# Fitting a nanobody to a helix and its loops on a bacterial dehydratase

The surface covered by this nanobody consisted of a short helix, the loops at either end of it, and an arginine from a more distant stretch of the chain. The helix offered methionine, valine and alanine side chains, while the loops were rich in charged and polar groups. The target was a bacterial dihydroxy-acid/6-phosphogluconate dehydratase C-terminal domain-containing protein, or possibly one domain of it.

Target sequence: MTSTVTFPTGNLAPEGSVVKSTAIDPSVLDVDGVYRKVGPARLFTSERAAIAAIKGQSGQSIKAGDIIVLSGRGPLGCGMEETYQLTAALKYLAWGKEVALVTDARFSGVSTGACIGHVGPEGLAGGPIGRVREGDTIQIMVDTVNLEGTIDLVGHDGERYSPAEGAMVLANRQANPDMAPDPKLPNDTRLWAALQNASGGTWGGCVYDVDRIIELLEAGKAMLAERQPA

Starting nanobody (VHH, 121 residues): EVQLVESGGGLVQPGGSLRLSCAASGFTFSSSSMGWFRQAPGQEREFVAAILRKRGGTDYSDSAEGRFTISRDNAKNTVYLQMNSLKPEDTGVYFCARLSPNPGSWENNVWGQGTQVTVSS

Structure prediction before any mutation:
């Protein structure tokens, strides 16, 4: 019997995340079956830009040791549809297993490096993943035996700090202003995304909390009535 | 009672420098992480810089990095913001904050009253 799923937490994923631990290439695990990575964040807010960088088609390149951070691509950004080519694009890299991916998006495929998705809260909901900066030092641990894991901000530009200190840093940064919902999302998808987010988002089960939604709508009506110009 | 009192704001020409100070009292200053935030007219308050307790590890917004330096003097219970190469878009009210040890919204920070910085030619 094998378990294929681990739910990392940490200062980048206070509500949780998902990794398919059996997809990680055994050659990047230590003797105890633990994936350990510390590397620089390569920040993206669009899947197309990340794929272009992986393929060397944008003037940027991804190299062994990098940690791709794709933020703003959870339900608020992309809705329920999740057709990723990122894991396929990582197969272009000679060292694809030495590149990790951390995202608030869903996956439909696997790659042989650590691919951590469903990071919650999502970036567009104010989650810390949306406050990562290019060149941040990210620490990933995935214990494939005990099914435990963490993803943490632990530094920036040579400055190093503990996971607790990283949490305080993330709590006080502004969100990445480049995160935005896909401008072509259908209206019913946008509505669904907003309502499920108001109800607890991914880690609340992507379901509606009717009483919470009504409460928020009533509060919003009151606030908008106060803002209307004379 | 926790108090944070900012000073050092004023009018300065573009390219100039200012040094803000924040005098802290009513808590164990050396055990606290401190920060600077700013708010331009009609805008939301935004993060500028933080300095962590202990070794004084620092973090900056993209707009501040390279131009501003946060520092602290634990003997004087004071945090500073050295602002160089000032631009008109740096204009606003600058607030000192004691950062909450619990991650979350800024509502858990303790805030000063603010000091006005105006950068204009």
């Amino acid at each position: 019997m094998t378990s294929t799923v681990t739910f990392p937490t940490g200062n980048l994923a206070p509500e949780g995340s998902v990794v398919k631990s059996t997809a990680i290439d055994p050659s990047v695990l230590d003797v105890d079956g633990v994936y350990r990575k510390v590397g620089p964040a390569r920040l993206f807010t669009s899947e197309r830009a990340a794929i272009a960088a992986i393929k060397g088609q944008s003037g940027q390149s991804i190299k062994a040791g990098d940690i791709i951070v794709l933020s703003g691509r959870g339900p608020l950004g992309c809705g329920m549809e999740e057709t990723y080519q990122l894991t396929a694009a990582l197969k272009y890299l000679a060292w694809g297993k030495e590149v990790a991916l951390v995202t608030d998006a869903r996956f439909s495929g696997v790659s042989t490096g650590a691919c951590i998705g469903h990071v919650g809260p999502e970036g567009l909901a104010g989650g810390p993943i949306g406050r990562v900066r290019e060149g941040d030092t990210i620490q990933i641990m995935v214990d494939t035996v005990n099914l435990e894991g963490t993803i943490d901000l632990v530094g920036h530009d040579g400055e190093r700090y503990s996971p607790a200190e990283g949490a305080m840093v993330l709590a006080n940064r502004q969100a990445n202003p480049d995160m935005a919902p896909d401008p072509k999302l259908p209206n019913d998808t946008r509505l669904w995304a907003a309502l499920q987010n108001a109800s607890g988002g991914t880690w609340g089960g992507c379901v509606y909390d009717v009483d919470r939604i009504i409460e928020l709508l009533e509060a919003g009506k009151a606030m908008l009535a106060e803002r209307q110009p004379a | 009672e926790v108090q944070l009192v900012e000073s050092g704001g004023g009018l300065v020409q573009p390219g100039g420098s200012l040094r803000l100070s924040c005098a802290a009292s009513g808590f164990t200053f050396s055990s606290s992480s401190m920060g600077w935030f700013r708010q331009a007219p009609g805008q939301e308050r935004e993060f500028v810089a933080a300095i962590l307790r202990k070794r004084g590890g620092t973090d900056y917004s993209d707009s501040a990095e390279g131009r501003f330096t946060i520092s602290r003097d634990n003997a004087k219970n004071t945090v500073y913001l050295q602002m160089n190469s000032l631009k008109p878009e740096d204009t606003g009210v600058y607030f000192c904050a004691r950062l909450s040890p619990n991650p979350g919204s800024w509502e858990n920070n303790v805030w000063g009253q603010g000091t006005q910085v105006t950068v204009s030619s």

The structures, and every verdict on whether an edit strengthened, weakened or preserved binding, were computed rather than measured. Residues are numbered sequentially along each chain, not by an antibody scheme.

In the starting model, the nanobody used its framework as well as its three binding loops, the CDRs. Binder residues S33, L52 and L99 lay against the target helix, while F47 and W106 covered the loop just after it. The binder's acidic D59, D62 and E65 gathered around target R133.

## 1. L99Y

Predicted affinity fell sharply with L99Y in CDR3. The binder's leucine had rested against target M168 and N172, whereas the tyrosine variant could not be placed reliably on the target. A longer, rigid ring with a polar tip was probably a poor match for that space.

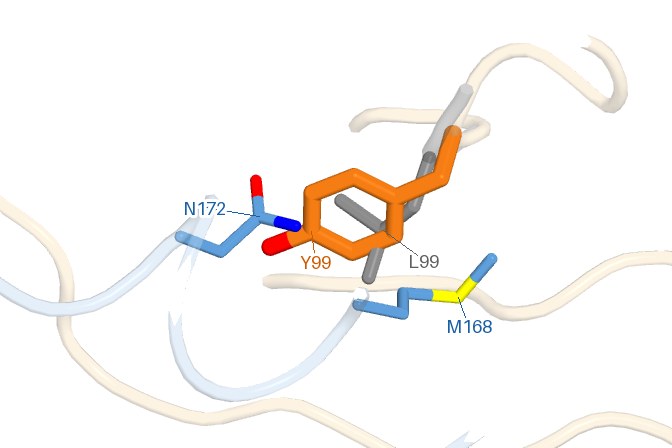
L99Y is overlaid on the earlier design's pose, with the old side chain in gray, the new one in orange, and target M168 and N172 in blue. Throughout, dashed lines are the polar contacts of just the one model drawn; the text follows the consensus of the predictions, so the two can differ.

## 2. S100K

S100K, at the next CDR3 position, ranked far worse than the start. Serine had only grazed target M168, yet lysine left no dependable model of the complex. So faint a contact does not explain the drop, though lysine's length or positive charge may have been responsible.

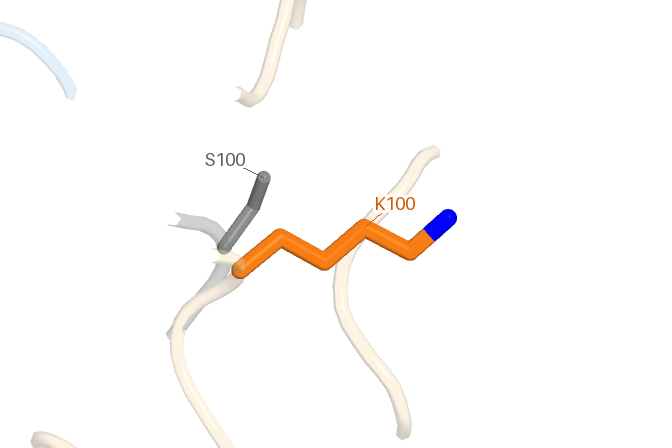
S100K is shown on the earlier design's pose, with no target residue near enough to draw.

## 3. S33R+L99K

The pair S33R+L99K underperformed the start by a wide margin in silico. Binder S33 in CDR1 and L99 in CDR3 had both leaned on target M168, and the variant had no convincing bound arrangement. Long, positively charged side chains plausibly suited this greasy methionine poorly, but the blame cannot be divided between the edits.

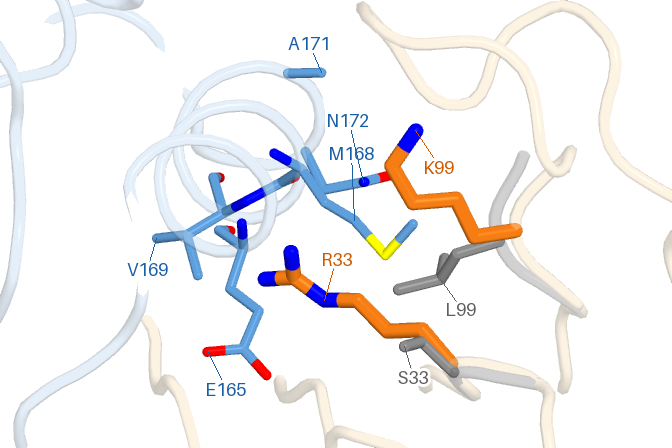
S33R+L99K is overlaid on the earlier design's pose beside target E165, M168, V169, A171 and N172.

## 4. W106D

For W106D in CDR3, the predicted effect was strongly negative. Tryptophan had lain against target Q174, and with aspartate the nanobody's placement became uncertain. A small, charged group likely could not replace the broad ring, either against the target or within the binder.

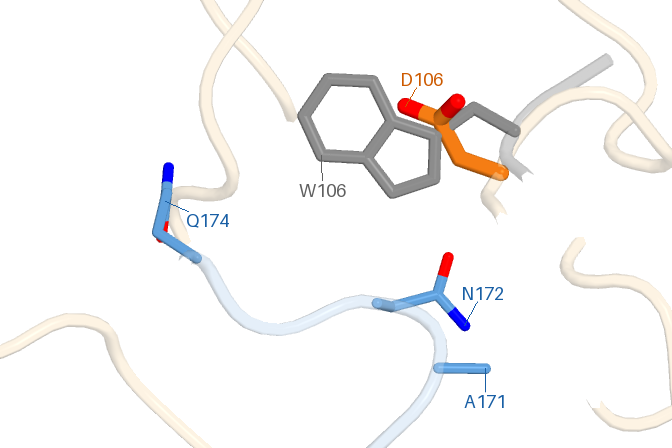
W106D appears with target A171, N172 and Q174.

## 5. S100D

Predicted affinity rose with S100D. Like serine, the aspartate merely brushed target M168, and elsewhere binder W106 lost its packing against target Q174, so the contacts do not account for the gain. Given the opposite result with lysine, a longer-range charge effect is one possibility. The S100D variant became the best design so far.

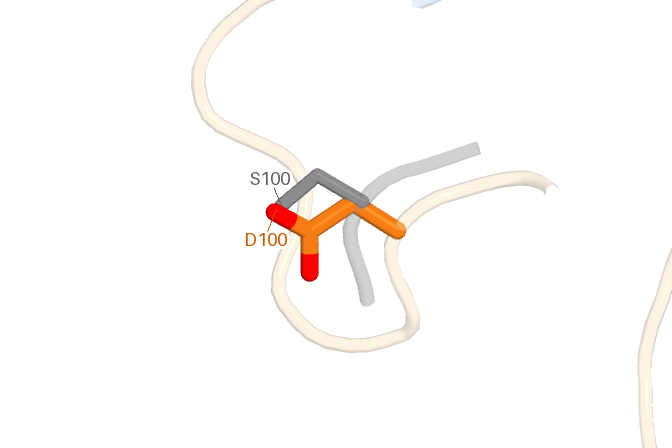
S100D is seen in close-up, with no target residue within drawing range.

## 6. G57P

Adding G57P in CDR2 gave a design that ranked better than S100D alone. Glycine had scarcely reached target E159, but proline settled against both E159 and Y161. Binder E65 also gained a hydrogen bond to target H156, while packing was lost between binder S33 and target M168, and between binder L52 and target Y161.

Proline supplies a compact nonpolar ring and restricts a backbone that glycine leaves flexible, and either property could have helped. The best design so far now carried G57P+S100D.

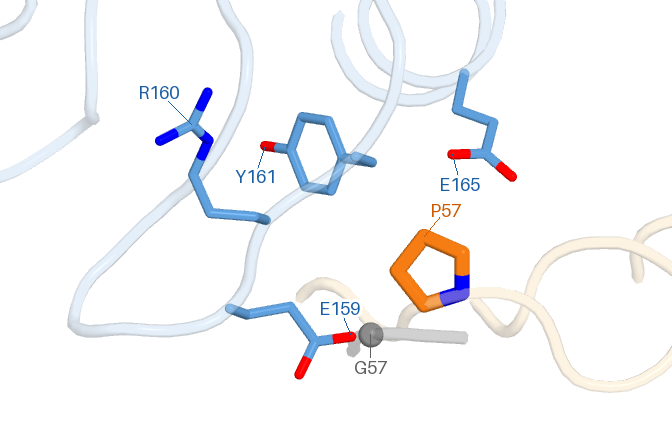
G57P is shown with target E159, R160, Y161 and E165.

## 7. S31D+D100S

S31D+D100S, which put an aspartate in CDR1 and returned position 100 to serine, outperformed the best design so far in silico. Position 31 made no consistent target contact before or after, and position 100 still only skimmed target M168. Over in CDR2, binder R55 gained a hydrogen bond to the backbone of target R160.

The pair relocated a negative charge without altering the net charge. Its benefit may have been indirect, and neither edit can be credited alone. The design carried forward was the start plus S31D+G57P.

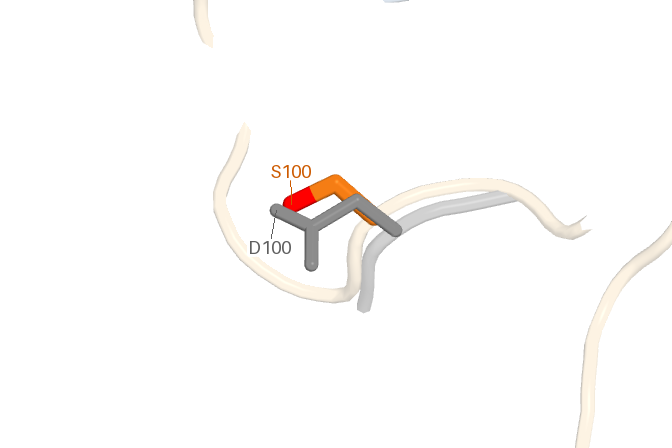
D100S is shown in close-up, with no target residue close enough to appear.

## 8. T58E

T58E in CDR2 was expected to hurt binding badly. Binder T58 had been linked to target E159 and Y161 through backbone hydrogen bonding, and the glutamate variant yielded no trustworthy complex. Backbone bonds can survive a substitution in principle, so the trouble may have come from bringing a longer, negative side chain close to target E159.

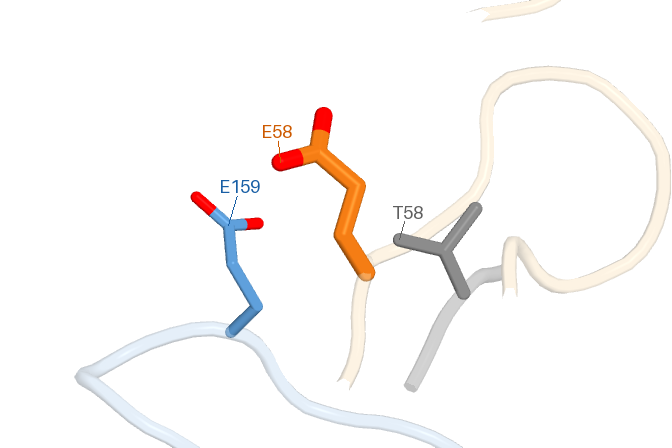
T58E is drawn next to target E159.

## 9. S33V

With S33V in CDR1, the design ranked far worse. Valine packed against target M168, which serine by now hardly reached. Binder L52 gained contact with target Y161, as did binder P57 with target E159. However, L52 lost its hold on M168, and binder R55 lost both its hydrogen bond to the target R160 backbone and its salt bridge to target E165.

The branched side chain may have nudged CDR2 out of position, buying local packing at the cost of more valuable interactions.

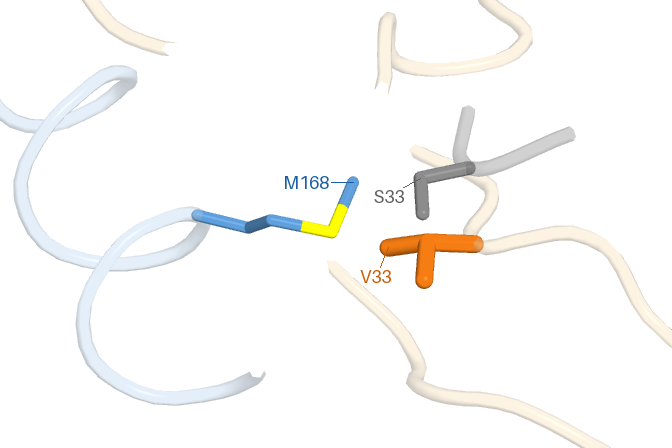
S33V is shown beside target M168.

## 10. P57L+W106M

The predicted effect of P57L+W106M was large and negative. Binder P57 had sat against target Y161 and E165, while binder W106 had contacted target Q174 and hydrogen-bonded to the backbone of N172. No reliable binding geometry emerged for the variant. Leucine lacks proline's backbone constraint and methionine lacks tryptophan's ring and donor group, so either edit, or both, could have done the damage.

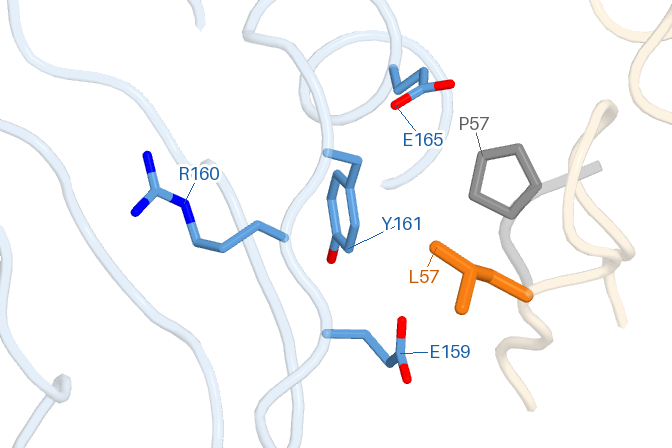
P57L appears with target E159, R160, Y161 and E165.

## 11. L99T

L99T sent predicted affinity steeply down. Leucine had still been lying against target M168 and N172, and threonine left the bound position unresolved. Together with the tyrosine result, this suggests that the site favored leucine's size and nonpolar character over both a shorter polar group and a bigger ring.

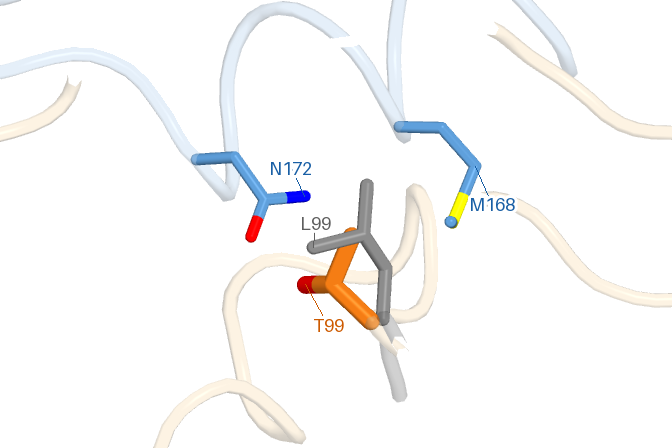
L99T is overlaid on the earlier design's pose with target M168 and N172.

## 12. N102K

N102K in CDR3 left predicted affinity essentially unchanged. Neither asparagine nor lysine kept up a contact with the target, which probably explains the tolerance. Added positive charge was therefore not penalized everywhere in this loop. The edit was not carried forward.

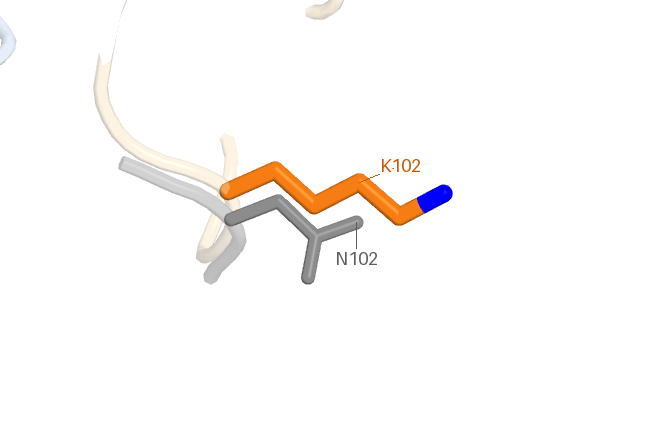
N102K is pictured with no target residue near enough to include.

## 13. W106G

W106G greatly underperformed the best design so far in silico. It removed the ring that had met target Q174 and hydrogen-bonded to the N172 backbone, and the complex could no longer be modelled with confidence. Since trial 5 had improved despite losing the Q174 packing, tryptophan's value probably went beyond that contact, perhaps to supporting the shape of CDR3.

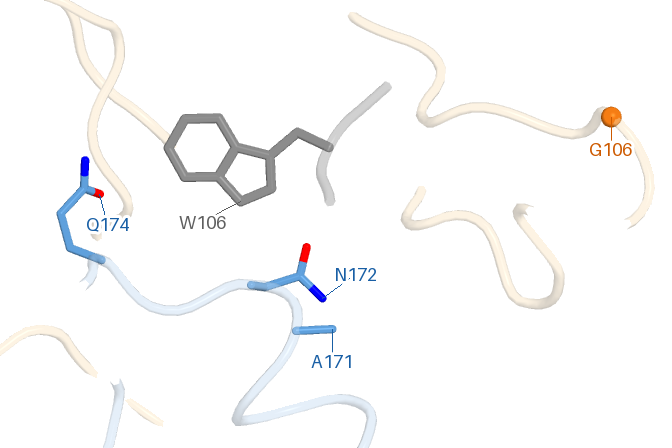
W106G is laid onto the earlier design's pose beside target A171, N172 and Q174.

## 14. L52P

L52P in CDR2 ranked far worse than the best design so far. Leucine had pressed against E165 and M168 on the target helix, and the proline variant found no well-defined fit. Proline has less reach and no backbone NH, so it may have both sacrificed packing and distorted the start of the loop.

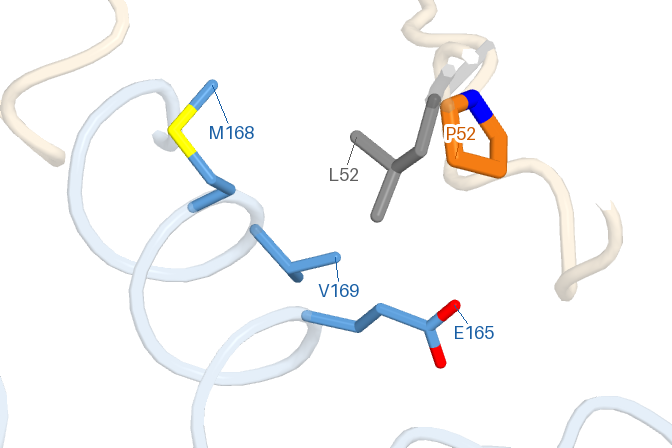
L52P is shown on the earlier design's pose with target E165, M168 and V169.

## The overall best design

The best design came from trial 7 and differed from the start by S31D+G57P. It ranked far better than the starting nanobody, and its interface was predicted with confidence.

Final sequence: EVQLVESGGGLVQPGGSLRLSCAASGFTFSDSSMGWFRQAPGQEREFVAAILRKRGPTDYSDSAEGRFTISRDNAKNTVYLQMNSLKPEDTGVYFCARLSPNPGSWENNVWGQGTQVTVSS

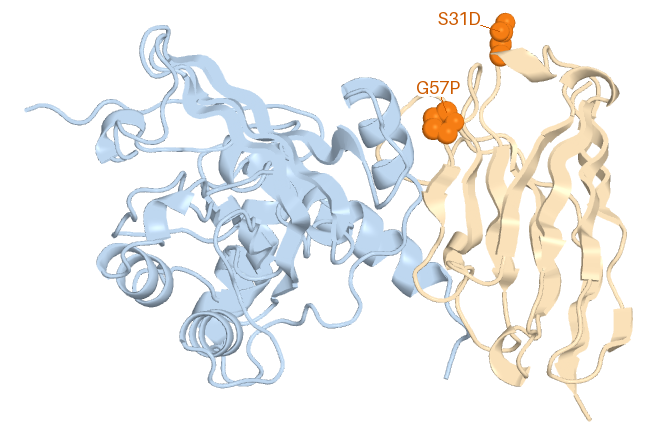
The final complex is shown with the target in pale blue, the binder in pale orange, and the side chains changed by S31D+G57P as orange spheres.

## What this target wants from a binder

Along the target helix and the loop after it, the predictions favored closely fitted nonpolar side chains: binder leucines at 52 and 99 around target M168, and tryptophan at 106 beside target N172 and Q174. Near target E159 and Y161, they favored proline at binder position 57 and threonine at 58.

The modelled interface also drew on binder residues that were never edited. R55 paired with target E165, F47 lay against target N172 and R173, and Y60 formed a backbone hydrogen bond with target R133. The acidic D59, D62 and E65 made salt bridges to that same arginine, with D59 also reaching target R173.

On the binder, the predictions argued against enlarging S33, placing glutamate at 58 or lysine at 100, putting proline at 52, or replacing L99 or W106. Position 102 tolerated lysine, and aspartate at 31 was favored in combination with serine at 100. Added packing was favored at position 57 but not at 33, so a new contact is best judged alongside what shifts around it.